Mutating a nanobody against a Bacillus cereus group restriction endonuclease

Target endonuclease (possibly a single domain): MDRYQFEEFVAQLFQNMGYKTEVTSSSGDYGIDVIARRKGLNIGIQAKRYSDKVPNKAVQEVIAGIAFYNLGRGLVITNNYYTKQAQNQAKSTNVLLWDRDILQQKLREVYGDMKNLDKRE

Starting nanobody: QVQLVESGGGLVQAGGSLRLSCAASGYSLGNLRVGWFRQAPGKEREGVAAMIEFVGFMLYADSVKGRFTISRDKGKNTVYLQMDSLKPEDTATYYCAAKKFPPRIPSFWQWGQGTQVTVSS

Structure prediction before any mutation:
């Protein structure tokens, strides 16, 4: 699964959670891959797949990106885990971190109904 | 357009095992949501197992948890359903189905032809 497919996956996940979503251009988009919007909440999302532990640079990129796009909240999503430095930096910002465990929980919440599996989407 | 061919069905005594195969062509299964479904005569089709492999997400119907295992062979572009401790109520036509993931536009499940599993007491 390449990088752009993971971004589309994240966009679809948030759409199924009730957001309007936009995948930003892959070139020079200021650290935001997906913008998710609903009433009272606009989130700039960076999607990191297959990295080792995600470093604090990801948090820094999202901080800059939410300022550029004039968004109230940032989110980094990975199928992996974060370094301690990334966790510490995120605490003092409007940037949330979803690691593999949180991602799995969200997937179960959105896609976990086996009785209606073929009817979703 | 992905095409799916199931195999491995047959007659088996209760308590026995079968392994169903679903060979895909025209598209990589690693980029698909893949599921196994079943339908017994006079009953509605039900989901049995599903996977989104690139994020390590697996689902099972409660009736098969602990007995059935979905898996994939990347080298053969094939998805398996290992069925252990089979019961007469598992008798059904089993279908493999796949859907592109993540879709940019709504997409539909592509279905295999089905393979019969009959479990005798």
């Amino acid at each position: 699964m390449d990088r752009y497919q993971f971004e589309e996956f994240v966009a679809q996940l948030f759409q199924n959670m009730g957001y309007k979503t936009e995948v930003t251009s892959s070139s020079g988009d200021y650290g935001i891959d997906v913008i998710a919007r609903r009433k009272g909440l606009n989130i700039g999302i960076q999607a990191k797949r297959y990295s080792d532990k995600v470093p604090n640079k990801a948090v820094q990129e999202v901080i800059a990106g939410i300022a550029f796009y004039n968004l109230g909240r940032g989110l980094v999503i990975t199928n992996n885990y974060y370094t301690k430095q990334a966790q510490n930096q995120a605490k003092s910002t409007n940037v949330l971190l979803w690691d593999r465990d949180i991602l799995q929980q969200k997937l179960r919440e959105v896609y976990g109904d086996m009785k209606n599996l073929d009817k979703r989407e | 357009q992905v095409q799916l061919v199931e195999s491995g069905g047959g007659l088996v005594q209760a308590g026995g095992s079968l392994r169903l195969s679903c060979a895909a062509s025209g598209y990589s299964l690693g980029n698909l949501r893949v599921g196994w479904f079943r339908q017994a005569p006079g009953k509605e089709r039900e989901g049995v197992a599903a996977m989104i492999e690139f994020v390590g997400f697996m689902l099972y119907a409660d009736s098969v948890k602990g007995r059935f295992t979905i898996s994939r062979d990347k080298g053969k572009n094939t998805v398996y359903l290992q069925m252990d401790s089979l019961k007469p109520e598992d008798t059904a036509t089993y279908y493999c189905a796949a859907k592109k993931f993540p879709p940019r536009i709504p997409s539909f499940w592509q279905w295999g032809q089905g393979t019969q599993v009959t479990v005798s007491s």

The largely helical target site includes a hydrophobic patch (Phe6, Phe9, Leu107, Tyr111), polar residues such as Gln5, Glu8, Gln12 and Arg100, and a loop carrying Met114, Leu117 and Asp118. The nanobody meets it mainly through its CDR2 and CDR3 loops.

All structures and binding outcomes here are computed, and none has been measured. Numbering is sequential along each chain, not an antibody scheme. Each round mutates the parent sequence, the best nanobody so far.

1. Q: What does Gly56→Asp do in CDR2? A: Computed binding goes up, and Asp56 joins the parent sequence. Glycine only brushes target Gln104. Aspartate makes a backbone hydrogen bond there and lies against target Arg100 in a salt bridge. That charge pairing probably explains the gain, which comes although binder Pro103 loosens from target Gln12.

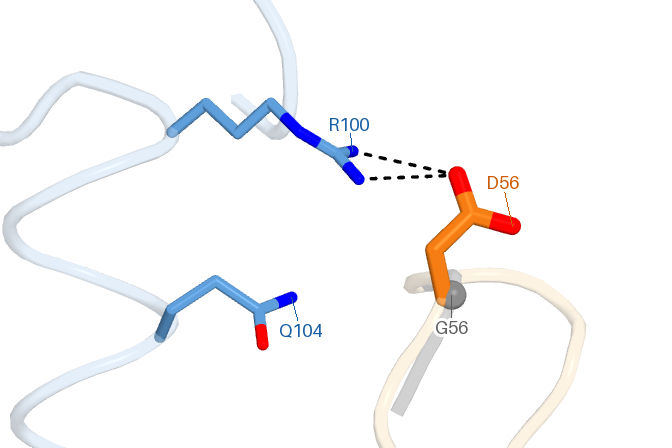
Gly56→Asp near target Arg100 and Gln104, with the old residue gray, the new orange and the target blue. Dashes in these pictures mark polar contacts in a single prediction; the description keeps to bonds found in a majority of the models.

2. Q: How does Asn31→Thr + Phe57→Met + Pro103→Ser fare, with a mutation in each CDR? A: The modelled interaction gets weaker, and the parent sequence stays. No reliable pose emerges. Of the replaced residues, only Phe57 has substantial contacts, with target Leu107, Arg108 and Tyr111, so losing its ring is a plausible but unproven cause.

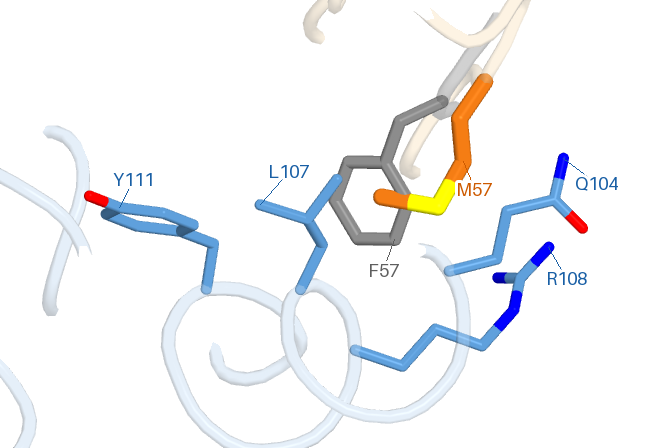
Phe57→Met beside target Leu107, Arg108 and Tyr111.

3. Q: What follows from Phe54→Asn + Phe57→Trp + Leu59→Ile in CDR2? A: Computed binding drops sharply, and the set is discarded. The nanobody cannot be placed with confidence. Polar asparagine may suit target Met1, Phe6 and Phe9 poorly, and tryptophan may be too bulky beside target Leu107, but the effects cannot be separated.

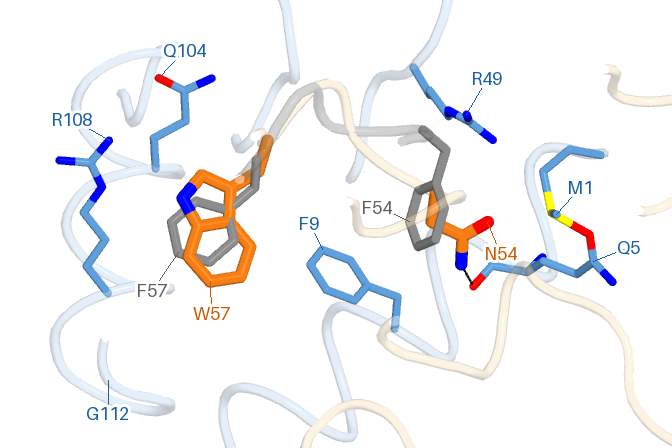
Phe54→Asn and Phe57→Trp with target Met1, Phe9, Arg49 and Arg108.

4. Q: What about Arg33→Asp + Val55→Leu, in CDR1 and CDR2? A: The modelled interaction gets much weaker, and neither is kept. In the parent sequence, Arg33 pairs with target Glu121, while Val55 nestles against target Phe6, Phe9 and Leu107. Charge reversal or crowding could be responsible, though there is no trustworthy pose to check.

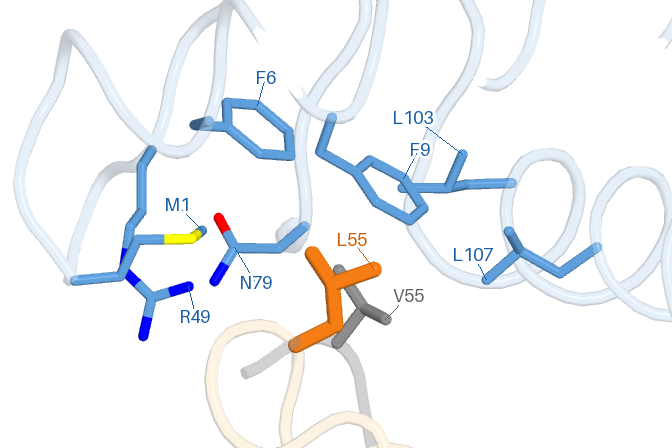
Val55→Leu among target Phe6, Phe9, Leu103 and Leu107.

5. Q: How does Leu59→Val in CDR2 compare? A: The modelled interaction gets stronger, and Val59 is carried forward. Both side chains touch target Gly112 and Met114. Elsewhere, binder Ile52 gains contact with target Tyr111, and binder Pro103 with target Gln12, suggesting that the shorter side chain lets the surfaces settle together.

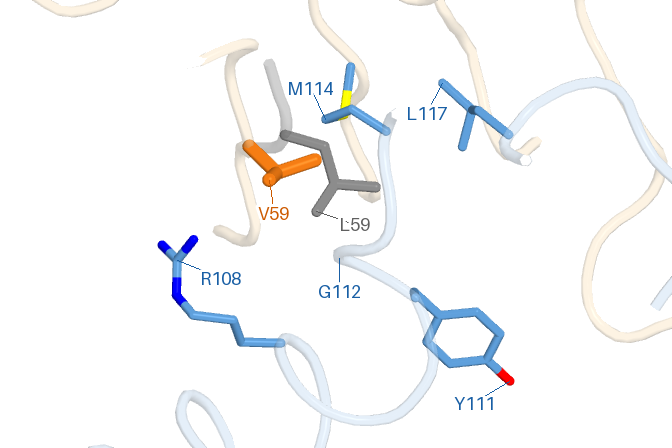
Leu59→Val near target Tyr111, Gly112 and Met114.

6. Q: What does Phe57→Leu do in CDR2? A: Computed binding goes far down, so Phe57 stays. No dependable pose is found. Leucine is still hydrophobic, so the surface formed by target Leu107, Arg108 and Tyr111 seems to need the broad, flat face of a ring.

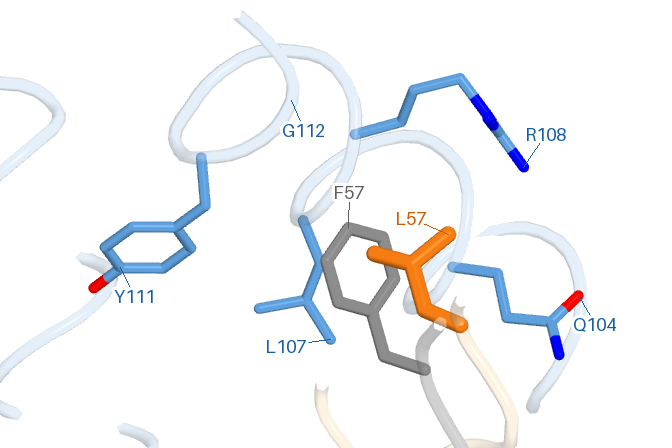
Phe57→Leu beside target Leu107, Arg108 and Tyr111.

7. Q: What happens with Asn31→Gly + Arg33→Lys + Val55→Ile, across CDR1 and CDR2? A: The modelled interaction weakens greatly, and the set is dropped. Arg33 rests on target Tyr111 and hydrogen-bonds to its backbone, whereas lysine lies against target Leu117. Binder Ile52 and Phe101 also lose that tyrosine. Gly31 still bonds to target Gln5 and Ile55 retains valine's contacts, making lysine the likeliest cause, though it is not isolated.

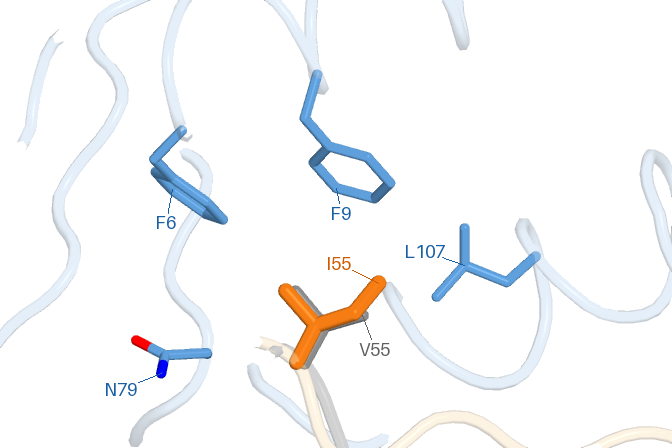
Val55→Ile among target Phe6, Phe9 and Leu107.

8. Q: And Arg33→Val alone, in CDR1? A: Computed binding falls steeply, and Arg33 remains. Valine makes no lasting contact, giving up arginine's hold on target Tyr111. Binder Ile52 loses that tyrosine too, and binder Asn31 its bond to target Gln5. New contacts with target Leu117 apparently cannot replace arginine's reach and hydrogen bonding.

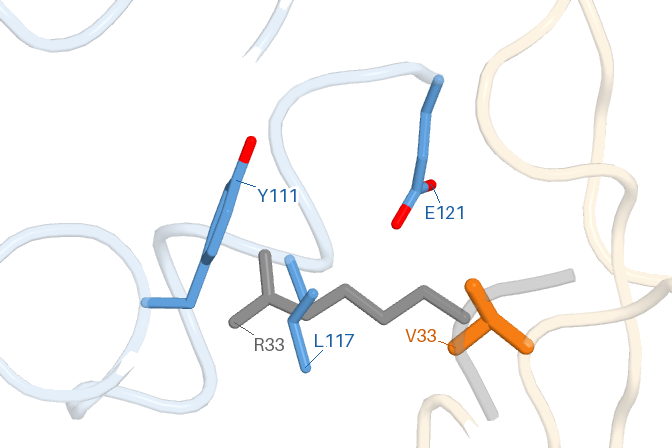
Arg33→Val with target Tyr111, Leu117 and Glu121.

9. Q: What comes of Asn31→Asp + Phe54→Leu, in CDR1 and CDR2? A: Computed binding goes up, and both enter the parent sequence. Asp31 keeps the hydrogen bond to target Gln5. Where phenylalanine covers target Met1, Phe6 and Phe9, leucine touches target Gln5 and Phe9 and makes a backbone hydrogen bond to target Arg49. It may fit more easily, but either mutation could supply the gain.

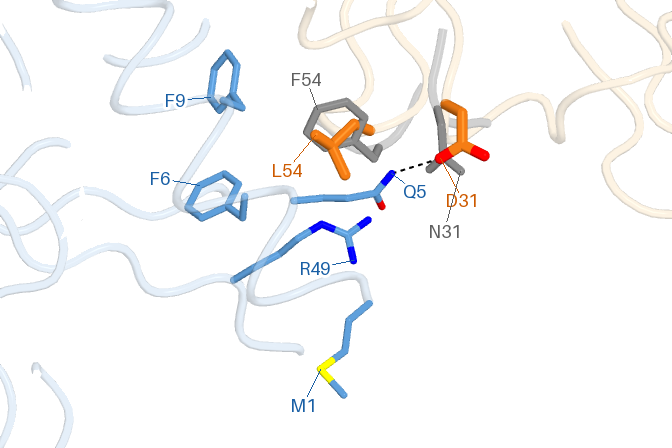
Asn31→Asp and Phe54→Leu near target Met1, Gln5, Phe9 and Arg49.

10. Q: How does Phe57→Tyr + Pro103→Asp + Ile105→Pro fare, across CDR2 and CDR3? A: The modelled interaction strengthens, and all three are kept. Tyr57 preserves the ring's contacts. Asp103 hydrogen-bonds to target Gln12, which proline only grazes, and binder Arg104 now reaches target Gln12 and Gln15. Position 105 has no stable contact either way, but proline might stiffen the loop. Credit cannot go to any one mutation.

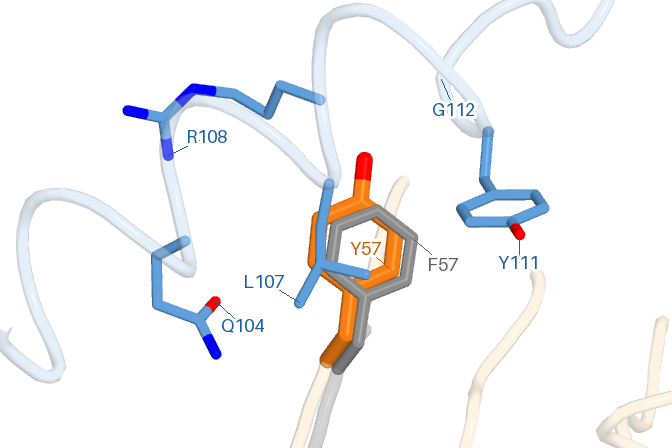
Phe57→Tyr beside target Leu107, Arg108 and Tyr111.

11. Q: What about Asp31→Leu + Val55→Leu + Asp56→Ser, in CDR1 and CDR2? A: Computed binding goes down sharply, and none is retained. The pose is uncertain, but the mutations remove the side chains that bond to target Gln5 and Arg100. Leu55 also appears in round 4, hinting at limited room there without proving it.

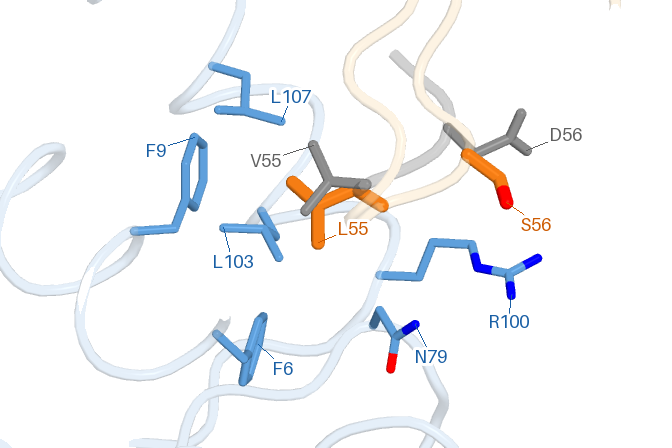
Val55→Leu and Asp56→Ser with target Phe6, Phe9, Arg100 and Leu107.

12. Q: What does Phe101→Leu do in CDR3? A: The modelled interaction gets weaker, so Phe101 stays. Leucine still touches target Tyr111 but loses target Phe9 and the backbone hydrogen bond to target Gln5. Binder Asp56 also loosens. The ring is probably needed to span both target aromatics.

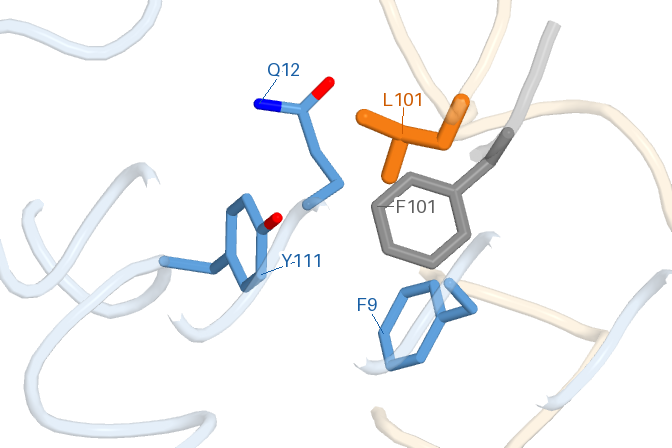
Phe101→Leu near target Phe9, Gln12 and Tyr111.

13. Q: What follows from Arg104→Pro + Phe108→Pro + Trp109→Ala in CDR3? A: A large fall in computed binding leaves the parent sequence in place. Pro104 gives up a salt bridge to target Glu8 and a hydrogen bond to target Gln15. Pro108 touches target Glu121 instead of Arg120, and Ala109 loses target Asp118 and the bond to target Leu117's backbone. Losses at 104 and 109 may well add together.

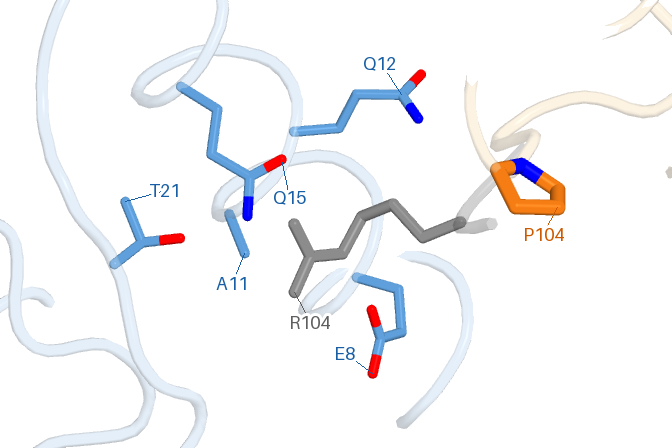
Arg104→Pro with target Glu8, Gln12 and Gln15.

14. Q: How does Phe108→Val in CDR3 compare? A: Computed binding is about unchanged, and Phe108 is retained. Valine loses the contact with target Arg120, which therefore seems to contribute little.

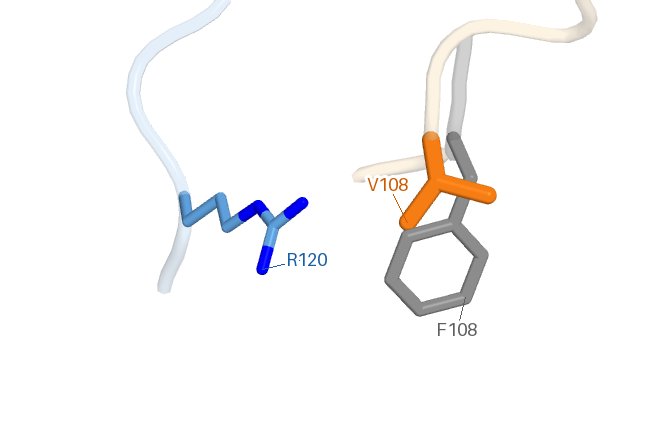
Phe108→Val beside target Arg120.

15. Q: And Arg104→Leu, in the same loop? A: The modelled interaction weakens, so Arg104 stays. Leucine holds none of arginine's contacts with target Glu8, Gln12 and Gln15, and binder Asp56 loses its bond to target Gln104. This polar helix face appears to favor a long, positive hydrogen-bond donor.

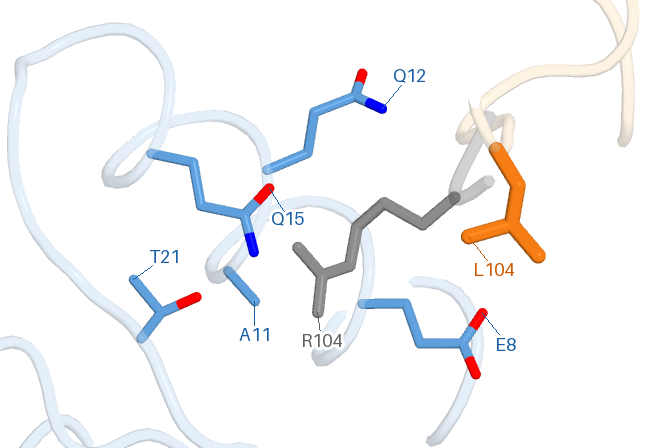
Arg104→Leu with target Glu8, Gln12 and Gln15.

16. Q: What happens with Tyr57→Ala + Arg104→Glu, in CDR2 and CDR3? A: Computed binding goes far down, and both are discarded. No convincing pose results. Alanine removes the ring from target Leu107, Arg108 and Tyr111, while glutamate may repel target Glu8. Rounds 6 and 15 suggest that both contribute.

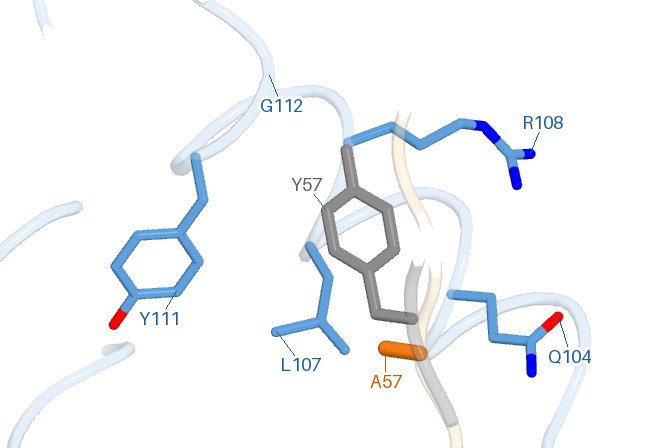
Tyr57→Ala beside target Leu107, Arg108 and Tyr111.

17. Q: What does Leu54→Ile do in CDR2? A: The modelled interaction gets weaker, and Leu54 remains. Isoleucine touches target Gln5 and Arg49, but loses the backbone bond to the latter and the packing against target Met1 and Phe9. Binder Asp56 and Pro102 lose contacts too, so branching nearer the backbone may shift how the nanobody sits.

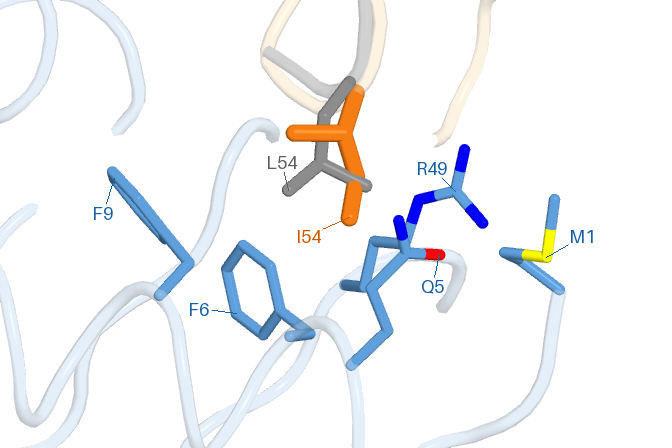
Leu54→Ile near target Met1, Gln5, Phe9 and Arg49.

The best design comes from round 10, with computed binding far above the start. It carries Asn31→Asp + Phe54→Leu + Gly56→Asp + Phe57→Tyr + Leu59→Val + Pro103→Asp + Ile105→Pro.

Final nanobody: QVQLVESGGGLVQAGGSLRLSCAASGYSLGDLRVGWFRQAPGKEREGVAAMIELVDYMVYADSVKGRFTISRDKGKNTVYLQMDSLKPEDTATYYCAAKKFPDRPPSFWQWGQGTQVTVSS

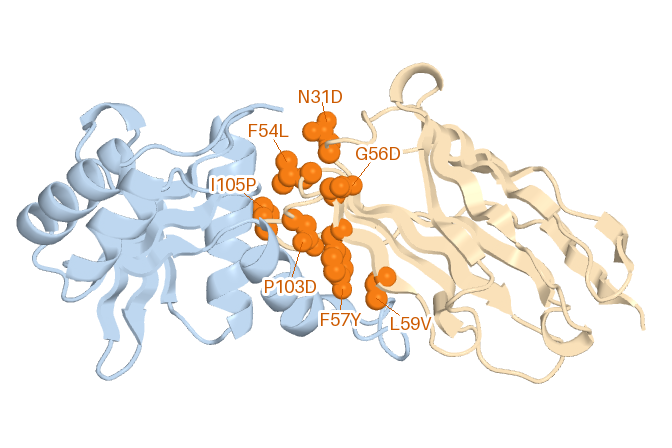
The final complex, with the target pale blue, the nanobody pale orange and the mutated side chains as orange spheres.

The predictions favor a binder that fits the target's hydrophobic patch closely: leucine at binder position 54, valine at 55, tyrosine or phenylalanine at 57 and phenylalanine at 101, with a compact valine at 59 nearby. Around that core they favor binder Arg33 against target Tyr111, binder Asp56 opposite target Arg100, and binder Arg104 opposite target Glu8. Binder Asp31, Asp103 and Trp109 add hydrogen bonds, though none is tested alone, and position 108 seems tolerant.

They disfavor replacing the rings at 57 or 101 with leucine, putting isoleucine at 54, and exchanging the arginines at 33 or 104 for aliphatic residues. Larger side chains at 55, tryptophan at 57 and charge reversals also look unfavorable, but only on the evidence of combined mutations.